Designing a nanobody against a transcriptional regulator

The target, a transcriptional regulator (possibly just one domain of it): MALTRDFTETINARVEKDSQFTIALLDEAIFLFLNGEPETARLILRDIVNATVGFEQLAIETSKPSKSLHRMLSAKGNPTMDNLTAILNVLRKKLNIDINVQTTVISS

The starting nanobody, numbered sequentially like the target: EVQLVESGGGLVQAGGSLRLSCAASGSIFSKSVLGWYRQAPGKQRVVVASILTGGTPIYSNSVKGRFTISRDNAKNTVYLQMNSLKPEDTAVYYCWLYDRDRNFYWGQGTQVTVSS

Folding the sequences together gives this model.
Amino acid sequence: MALTRDFTETINARVEKDSQFTIALLDEAIFLFLNGEPETARLILRDIVNATVGFEQLAIETSKPSKSLHRMLSAKGNPTMDNLTAILNVLRKKLNIDINVQTTVISS
Amino acid sequence: EVQLVESGGGLVQAGGSLRLSCAASGSIFSKSVLGWYRQAPGKQRVVVASILTGGTPIYSNSVKGRFTISRDNAKNTVYLQMNSLKPEDTAVYYCWLYDRDRNFYWGQGTQVTVSS
Repeated sequence: MALTRDFTETINARVEKDSQFTIALLDEAIFLFLNGEPETARLILRDIVNATVGFEQLAIETSKPSKSLHRMLSAKGNPTMDNLTAILNVLRKKLNIDINVQTTVISS
Repeated sequence: EVQLVESGGGLVQAGGSLRLSCAASGSIFSKSVLGWYRQAPGKQRVVVASILTGGTPIYSNSVKGRFTISRDNAKNTVYLQMNSLKPEDTAVYYCWLYDRDRNFYWGQGTQVTVSS
């Protein structure tokens, strides 16, 4: 039997004690961007922001209004690459991680 | 409805091995992030391993090199192979699933006890 919990509540509990869950979801969001699913990726990033730095602190660190950042990470958002990169950089620094990408050739 | 059923827990001597399985119901498995967390008595839950939709595994430092997570999308099952077990690994182990709609689920857990 599985129990459903609110995503934000679950991530907050994990981030305070073990950031591996948040790191897995950040990696999933990046995977989705690279594989053509940016709407889901933006929504995952929004949840990560809410669970880690919050939009008020994100606004300070990116020098963008909080309302604009919310809109960028919405289902209908369309952030510029510079804005997306700035958001990812804040999260990378907050989580104290390096992001590494490997590309493999699909075998026939 | 999503159901997660863990199995494979038990009592094992330090240095031994166990393989946990988690069978998930439903067609959302292949599009879900899966993982395992554990909770020892009196401690908070901690994530030990996860596996992304693309198959990339991620491990906590405490289990890296000893545990291996894998998924079999045809059987809707995620596995945790636990080797070189230590008494510190004693906990209830829960599988978890994060689906395409960003819902989070976990099972009832399976007890792992590692005696010294």

The structures and binding effects described here may be plausible, but all are computed and none is measured.

1. What happens when the starting nanobody takes L52Y and R102W? Computed binding goes down, and the model cannot place the variant reliably. In the starting design, L52 in CDR2 rests against target A24 and D27, while R102 in CDR3 lies along target L43 and I44 and forms a salt bridge with D47. Tryptophan cannot make that bridge, and both new rings need room, so either mutation could be responsible.

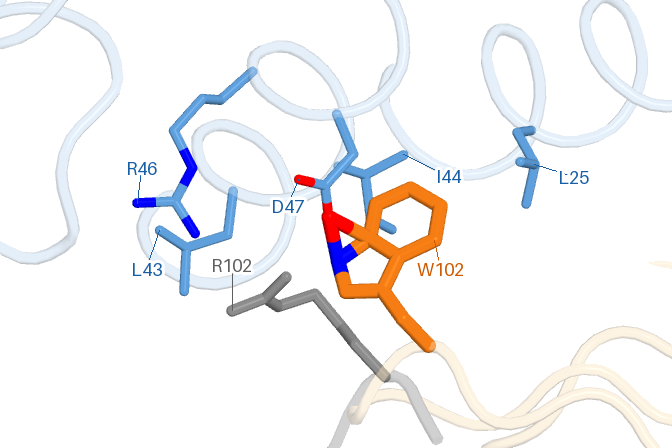
R102W is shown with target L25, L43, I44, R46 and D47, with the old side chain in gray, the new one in orange and target residues in blue. Here and below, any dashes link polar atoms that lie close in one sampled model; the discussion ignores those that don't recur across predictions.

2. How does the starting design respond to V33E and Y59F? Its computed binding falls, again with no dependable pose. V33 in CDR1 sits against target E28, whereas Y59 in CDR2 only grazes target Q20. Setting one glutamate beside another is the likelier problem, though the two mutations are not tested apart.

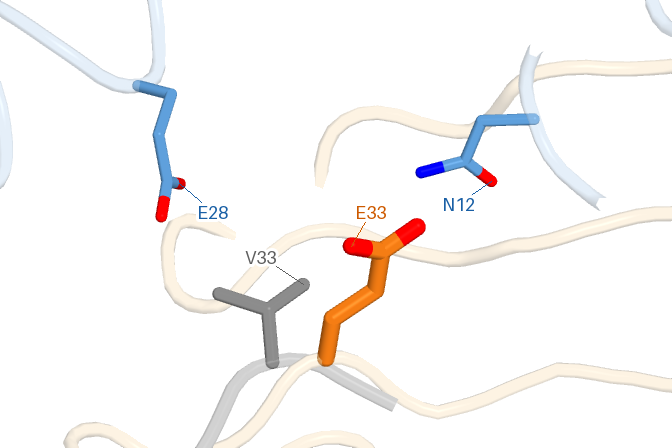
V33E is shown with target N12 and E28.

3. What about V33L with L52P? Computed binding goes up sharply, and this design becomes the current lead. Where valine reached only target E28, the longer L33 also meets A24 and L25, plausibly covering more nonpolar surface. P52 keeps the contact with target D27 but gives up A24. Next door, binder T53 now leans on target F31 instead of E28, while still hydrogen bonding to E28. The gain belongs to the pair of mutations.

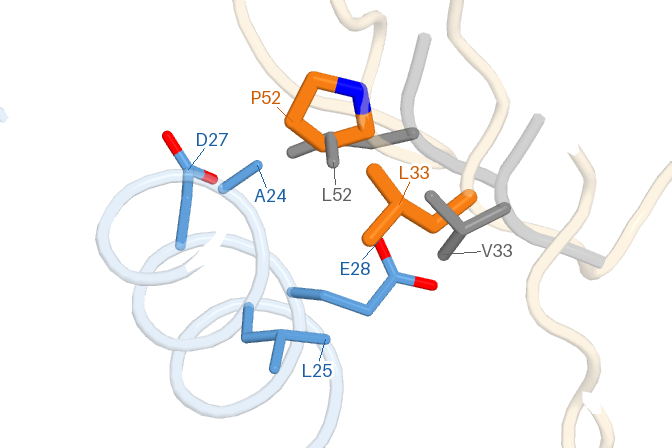
L52P and V33L are shown with target A24, L25, D27 and E28.

4. What do G54L and R102Y do to the current lead? They send computed binding steeply down and leave the pose uncertain. G54 in CDR2 just brushes target F31, and a leucine there could crowd the site or strain the loop. Tyrosine at 102 removes the positive charge that pairs with target D47.

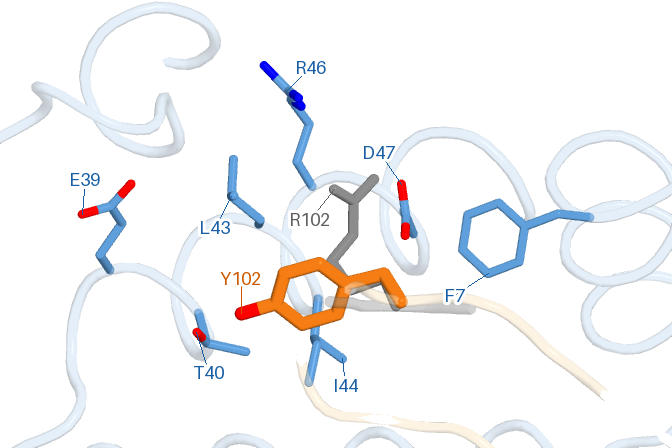
R102Y, with the variant laid onto the earlier design's pose, is shown with target T40, L43, I44, R46 and D47.

5. How does a design with S50T and D101I compare? Its computed binding is far lower. In CDR2, T50 settles against target A24, which serine hardly reached. In CDR3, I101 skims target D47, where aspartate had no steady contact. Around them, binder Y98 loses target I44, R102 loses target L43, and T53 leaves target F31, while T53 and R100 come to rest against target E28. The lost hydrophobic contacts may outweigh the additions.

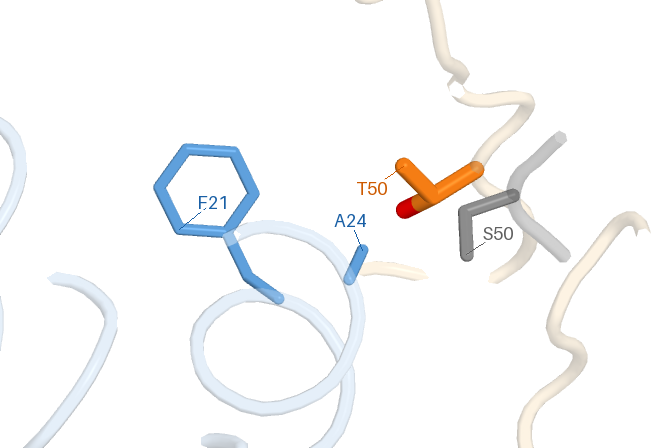
S50T is shown with target F21 and A24.

6. Where do I28N and F104L take the design? Computed binding rises, so both mutations join the current lead. Position 28 in CDR1 has no lasting target contact before or after. In CDR3, F104 lay against target T10, R14 and F21; L104 lies against I11 and F21, and the nanobody shifts its pose. Leucine may fit this hydrophobic pair more snugly, although an indirect effect of N28 cannot be excluded.

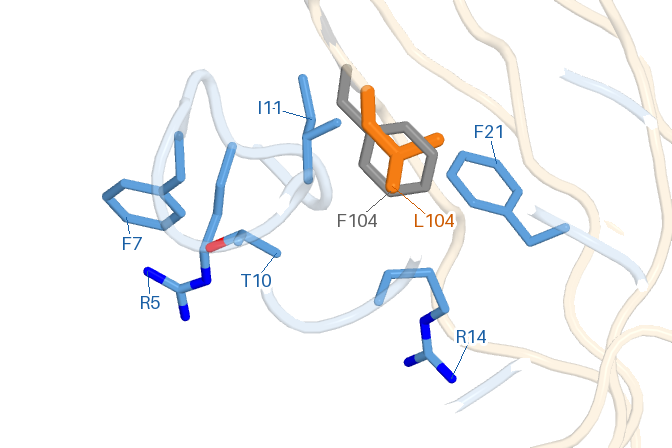
F104L is shown with target F7, T10, I11, R14 and F21.

7. What is the effect of P52R and N103D? Computed binding stays about level, and the current lead is kept. R52 turns proline's simple contact with target D27 into a salt bridge and also reaches F31. Position 103 in CDR3 remains without a steady partner. The pose moves: binder S60 gains a backbone hydrogen bond with target Q20, but L33 loses target L25 and T53 loses its hydrogen bonds to target E28. The gains and losses appear to cancel.

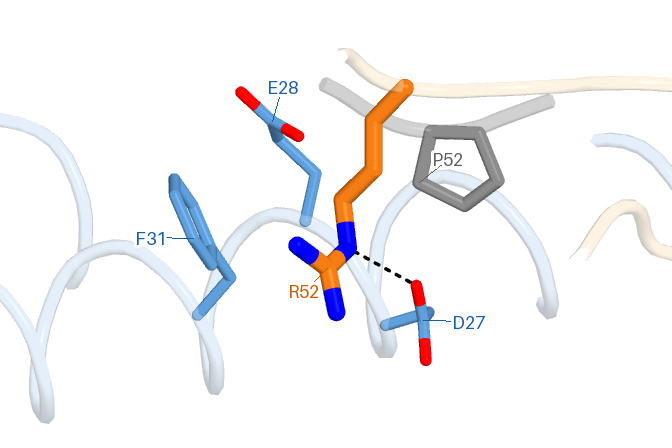
P52R is shown with target D27, E28 and F31.

8. And T53R together with R102L? Computed binding drops a long way, with no trustworthy pose. T53 in CDR2 holds target E28 through both backbone and side-chain hydrogen bonds, a close arrangement that a long arginine may not reproduce. Leucine at 102 could suit target L43 and I44 but offers D47 no charge. This design cannot divide the loss between them.

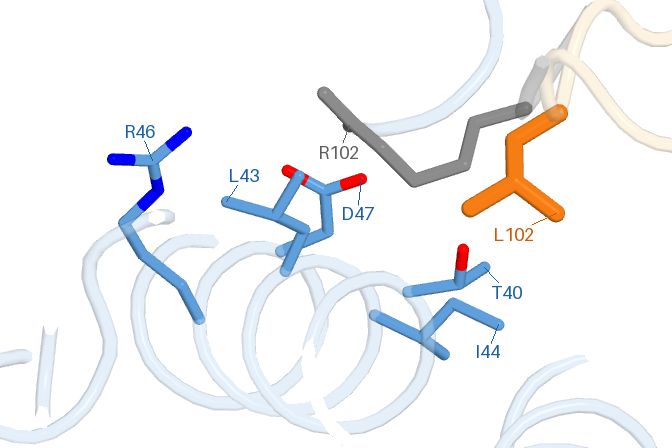
R102L, with the variant laid onto the earlier design's pose, is shown with target T40, L43, I44, R46 and D47.

9. What follows from I58L and L104T? Computed binding goes down. L58 in CDR2 touches the same target residues as isoleucine did, I23, A24 and D27, though binder P52 loses its contact with D27. T104 gives up leucine's seat against target I11 and F21 and only grazes T8 and F21. The contacts point toward position 104, where threonine is probably too small and polar.

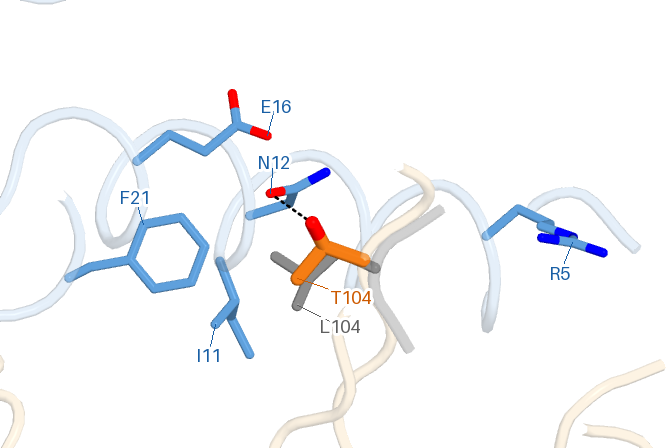
L104T is shown with target I11, N12 and F21.

10. What if both CDR3 arginines become lysines, as R100K and R102K? Computed binding plunges, and the model finds no convincing placement. In the current lead, R100 forms salt bridges with target E28 and E37 and rests against L32, while R102 pairs with target D47. Lysine keeps the charge but lacks arginine's reach and its flat group of hydrogen-bond donors. Charge alone therefore seems insufficient for at least one of these positions.

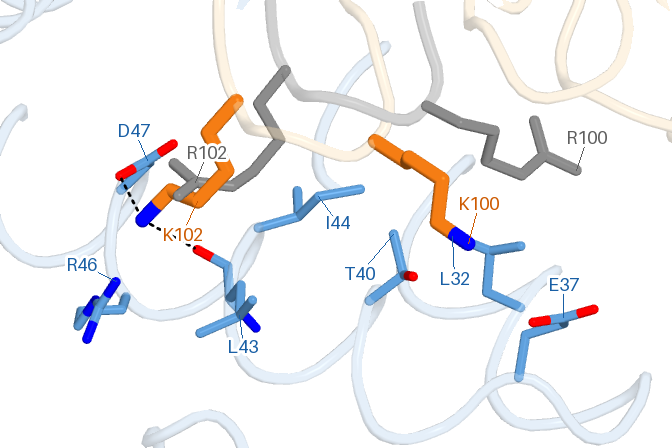
R102K and R100K are shown with target L32, E37, L43, I44 and D47.

11. How do G54P and R100Q fare? Computed binding is much reduced, and the pose is unresolved. Glutamine at 100 can donate hydrogen bonds but cannot form salt bridges with target E28 and E37. Proline at 54, near target F31, restricts a backbone that glycine left flexible. Either could explain the fall.

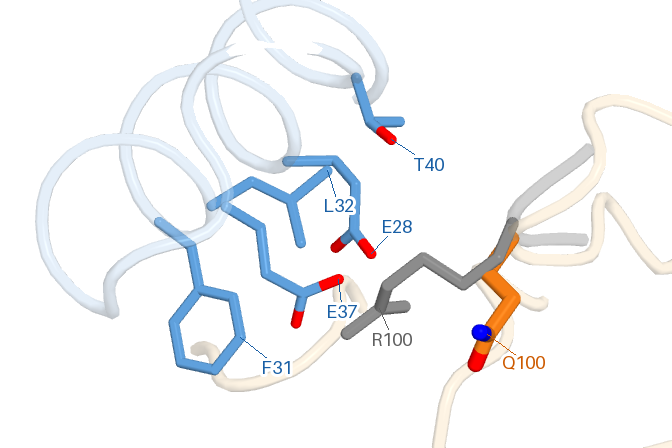
R100Q, with the variant laid onto the earlier design's pose, is shown with target E28, F31, L32 and E37.

12. What comes of L33R and Y98H? The result is a large drop in computed binding, without a reliable pose. L33 covers target A24, L25 and E28, and Y98 in CDR3 nestles against target I11, L25 and I44. Arginine might pair with E28, but it brings charge to a mostly nonpolar patch, and histidine is smaller and more polar than tyrosine. Together they probably undo the hydrophobic cover over target L25.

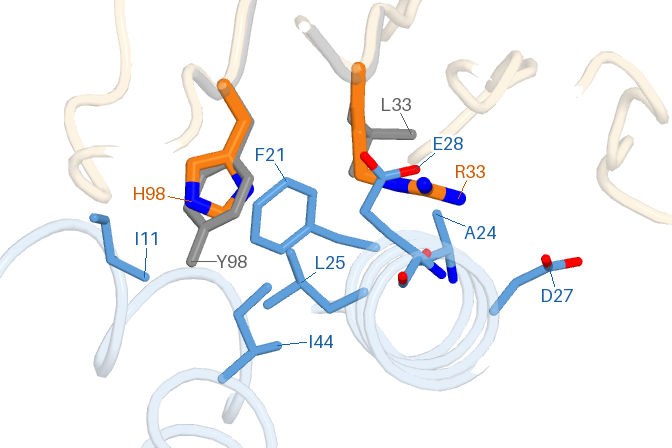
L33R and Y98H, with the variant laid onto the earlier design's pose, are shown with target I11, A24, L25, E28 and I44.

13. What does T53R do on its own? This one mutation takes computed binding far down. R53 makes salt bridges with target E28 and E37 and stays against F31, but threonine's hydrogen bonds to E28 are gone, and binder P52 loses target D27. Binder R100 already serves both glutamates in the current lead, so a second arginine may add little while disturbing the fit of CDR2. This mutation could by itself account for the drop in design 8.

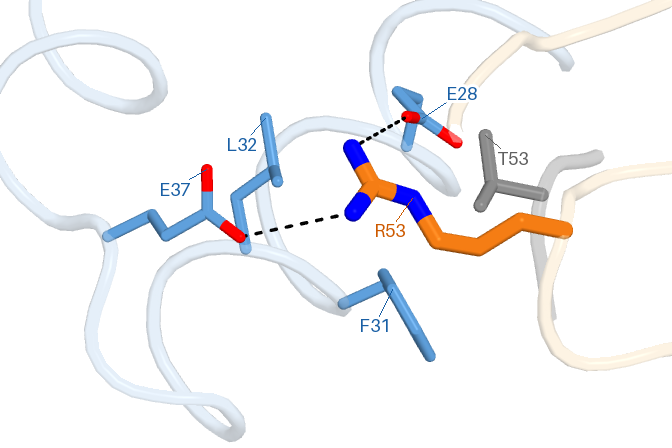
T53R is shown with target E28, F31, L32 and E37.

14. Do N103I and Y105H move the prediction? Computed binding is essentially unchanged, and neither is carried forward. Both CDR3 positions lack steady contacts in the current lead. Now I103 touches target T8, H105 lies against target D6 and hydrogen bonds to it, and binder L104 picks up target R14. These additions, mostly near the target's N-terminus, may be too exposed to count for much.

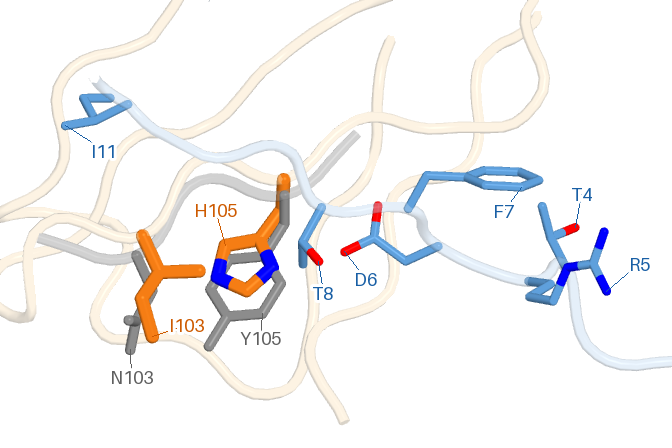
Y105H and N103I are shown with target D6, F7, T8 and I11.

15. How about P57L alone? Up goes computed binding, making this design the current lead. Neither proline nor leucine at this CDR2 position holds a contact with the target. Instead, neighboring binder T56 now rests against target D27 and hydrogen bonds to it, while binder I58 lets go of D27. Removing proline's constraint may allow the loop to present T56 more effectively.

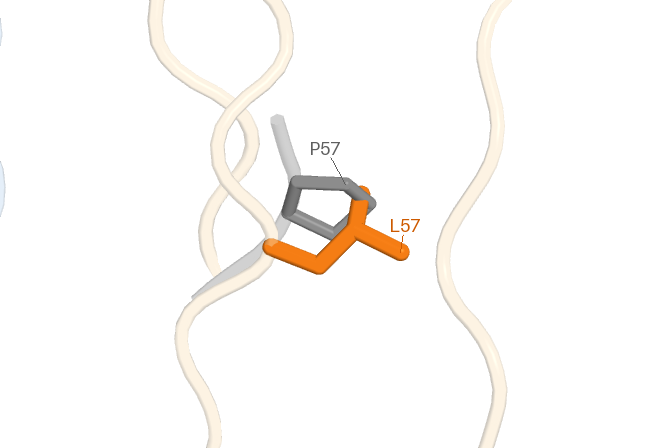
P57L is shown, with no target residue close enough to be drawn.

16. What happens with T56M? Computed binding falls heavily. Methionine has no hydroxyl to replace threonine's hydrogen bond, and it only brushes target D27 and N100. Binder I58 regains target D27, but P52 loses it, and binder R100 loses target L32. As this is the only mutation, it supports the idea that the small polar side chain at 56 helps seat CDR2.

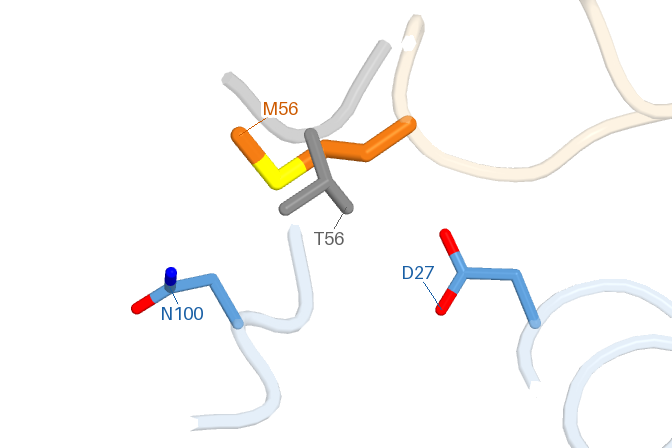
T56M is shown with target D27 and N100.

17. What does T53R give when paired with Y105F? Computed binding ends up far below that of the current lead. R53 keeps the backbone hydrogen bond to target E28 and the contact with F31, and adds a salt bridge with E37, but threonine's side-chain hydrogen bond is lost. Y105, which in this lead sits against target F7, becomes a phenylalanine that merely skims target L3. Binder L33 also loses target L25, and R100 loses target L32. Since T53R is costly alone, the part played by Y105F is unclear.

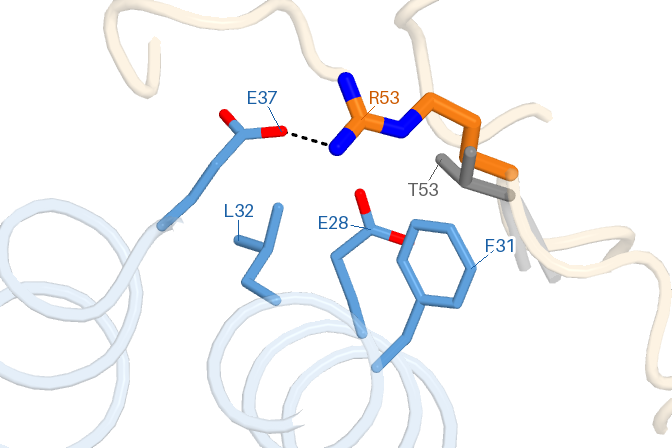
T53R is shown with target E28, F31, L32 and E37.

The best design overall is design 15, which carries I28N, V33L, L52P, P57L and F104L. Its computed binding is far above that of the start, and its interface is predicted with confidence.

Its sequence is: EVQLVESGGGLVQAGGSLRLSCAASGSNFSKSLLGWYRQAPGKQRVVVASIPTGGTLIYSNSVKGRFTISRDNAKNTVYLQMNSLKPEDTAVYYCWLYDRDRNLYWGQGTQVTVSS

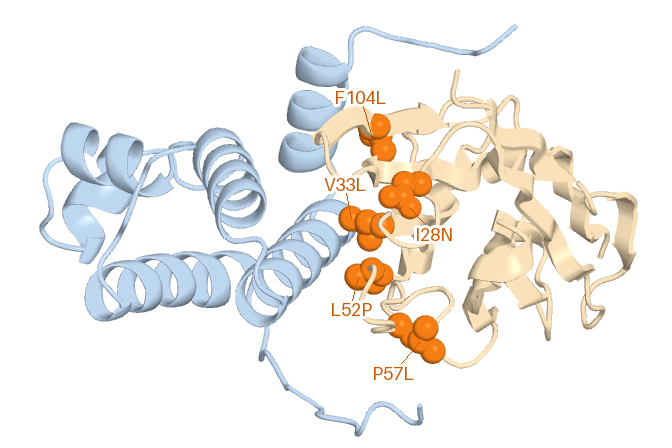
The whole final complex is shown with the target in pale blue, the binder in pale orange and the side chains that differ from the start as orange spheres.

What does this target want from a binder? The predictions favor hydrophobic cover for its helices. Binder L33 meets target A24 and L25, Y98 meets I11, L25 and I44, L104 meets I11 and F21, and I58 meets I23 and A24. Binder W96 and framework V47 also lie against target F21, with V47 adding a backbone hydrogen bond to D18. Leucine appears to suit 33 and 104, although each arrives with a second mutation.

For the target's acidic residues, the predictions favor particular partners: threonine at binder 53 for E28, threonine at 56 for D27, and arginines at 100 and 102 for E37 and D47. The threonines have the clearest support, since each is replaced on its own. Every design that replaces either arginine loses computed binding, but always alongside another mutation. Leucine is preferred to proline at binder 57, apparently through its effect on the loop.

The predictions argue against long side chains at binder 53 and 56 and, less directly, against charge at 33, smaller polar residues at 98 and 104, and replacing G54. Extra contacts from 103 and 105 bring no clear benefit, and new salt bridges from CDR2 do not raise computed binding when they come at the cost of the existing fit.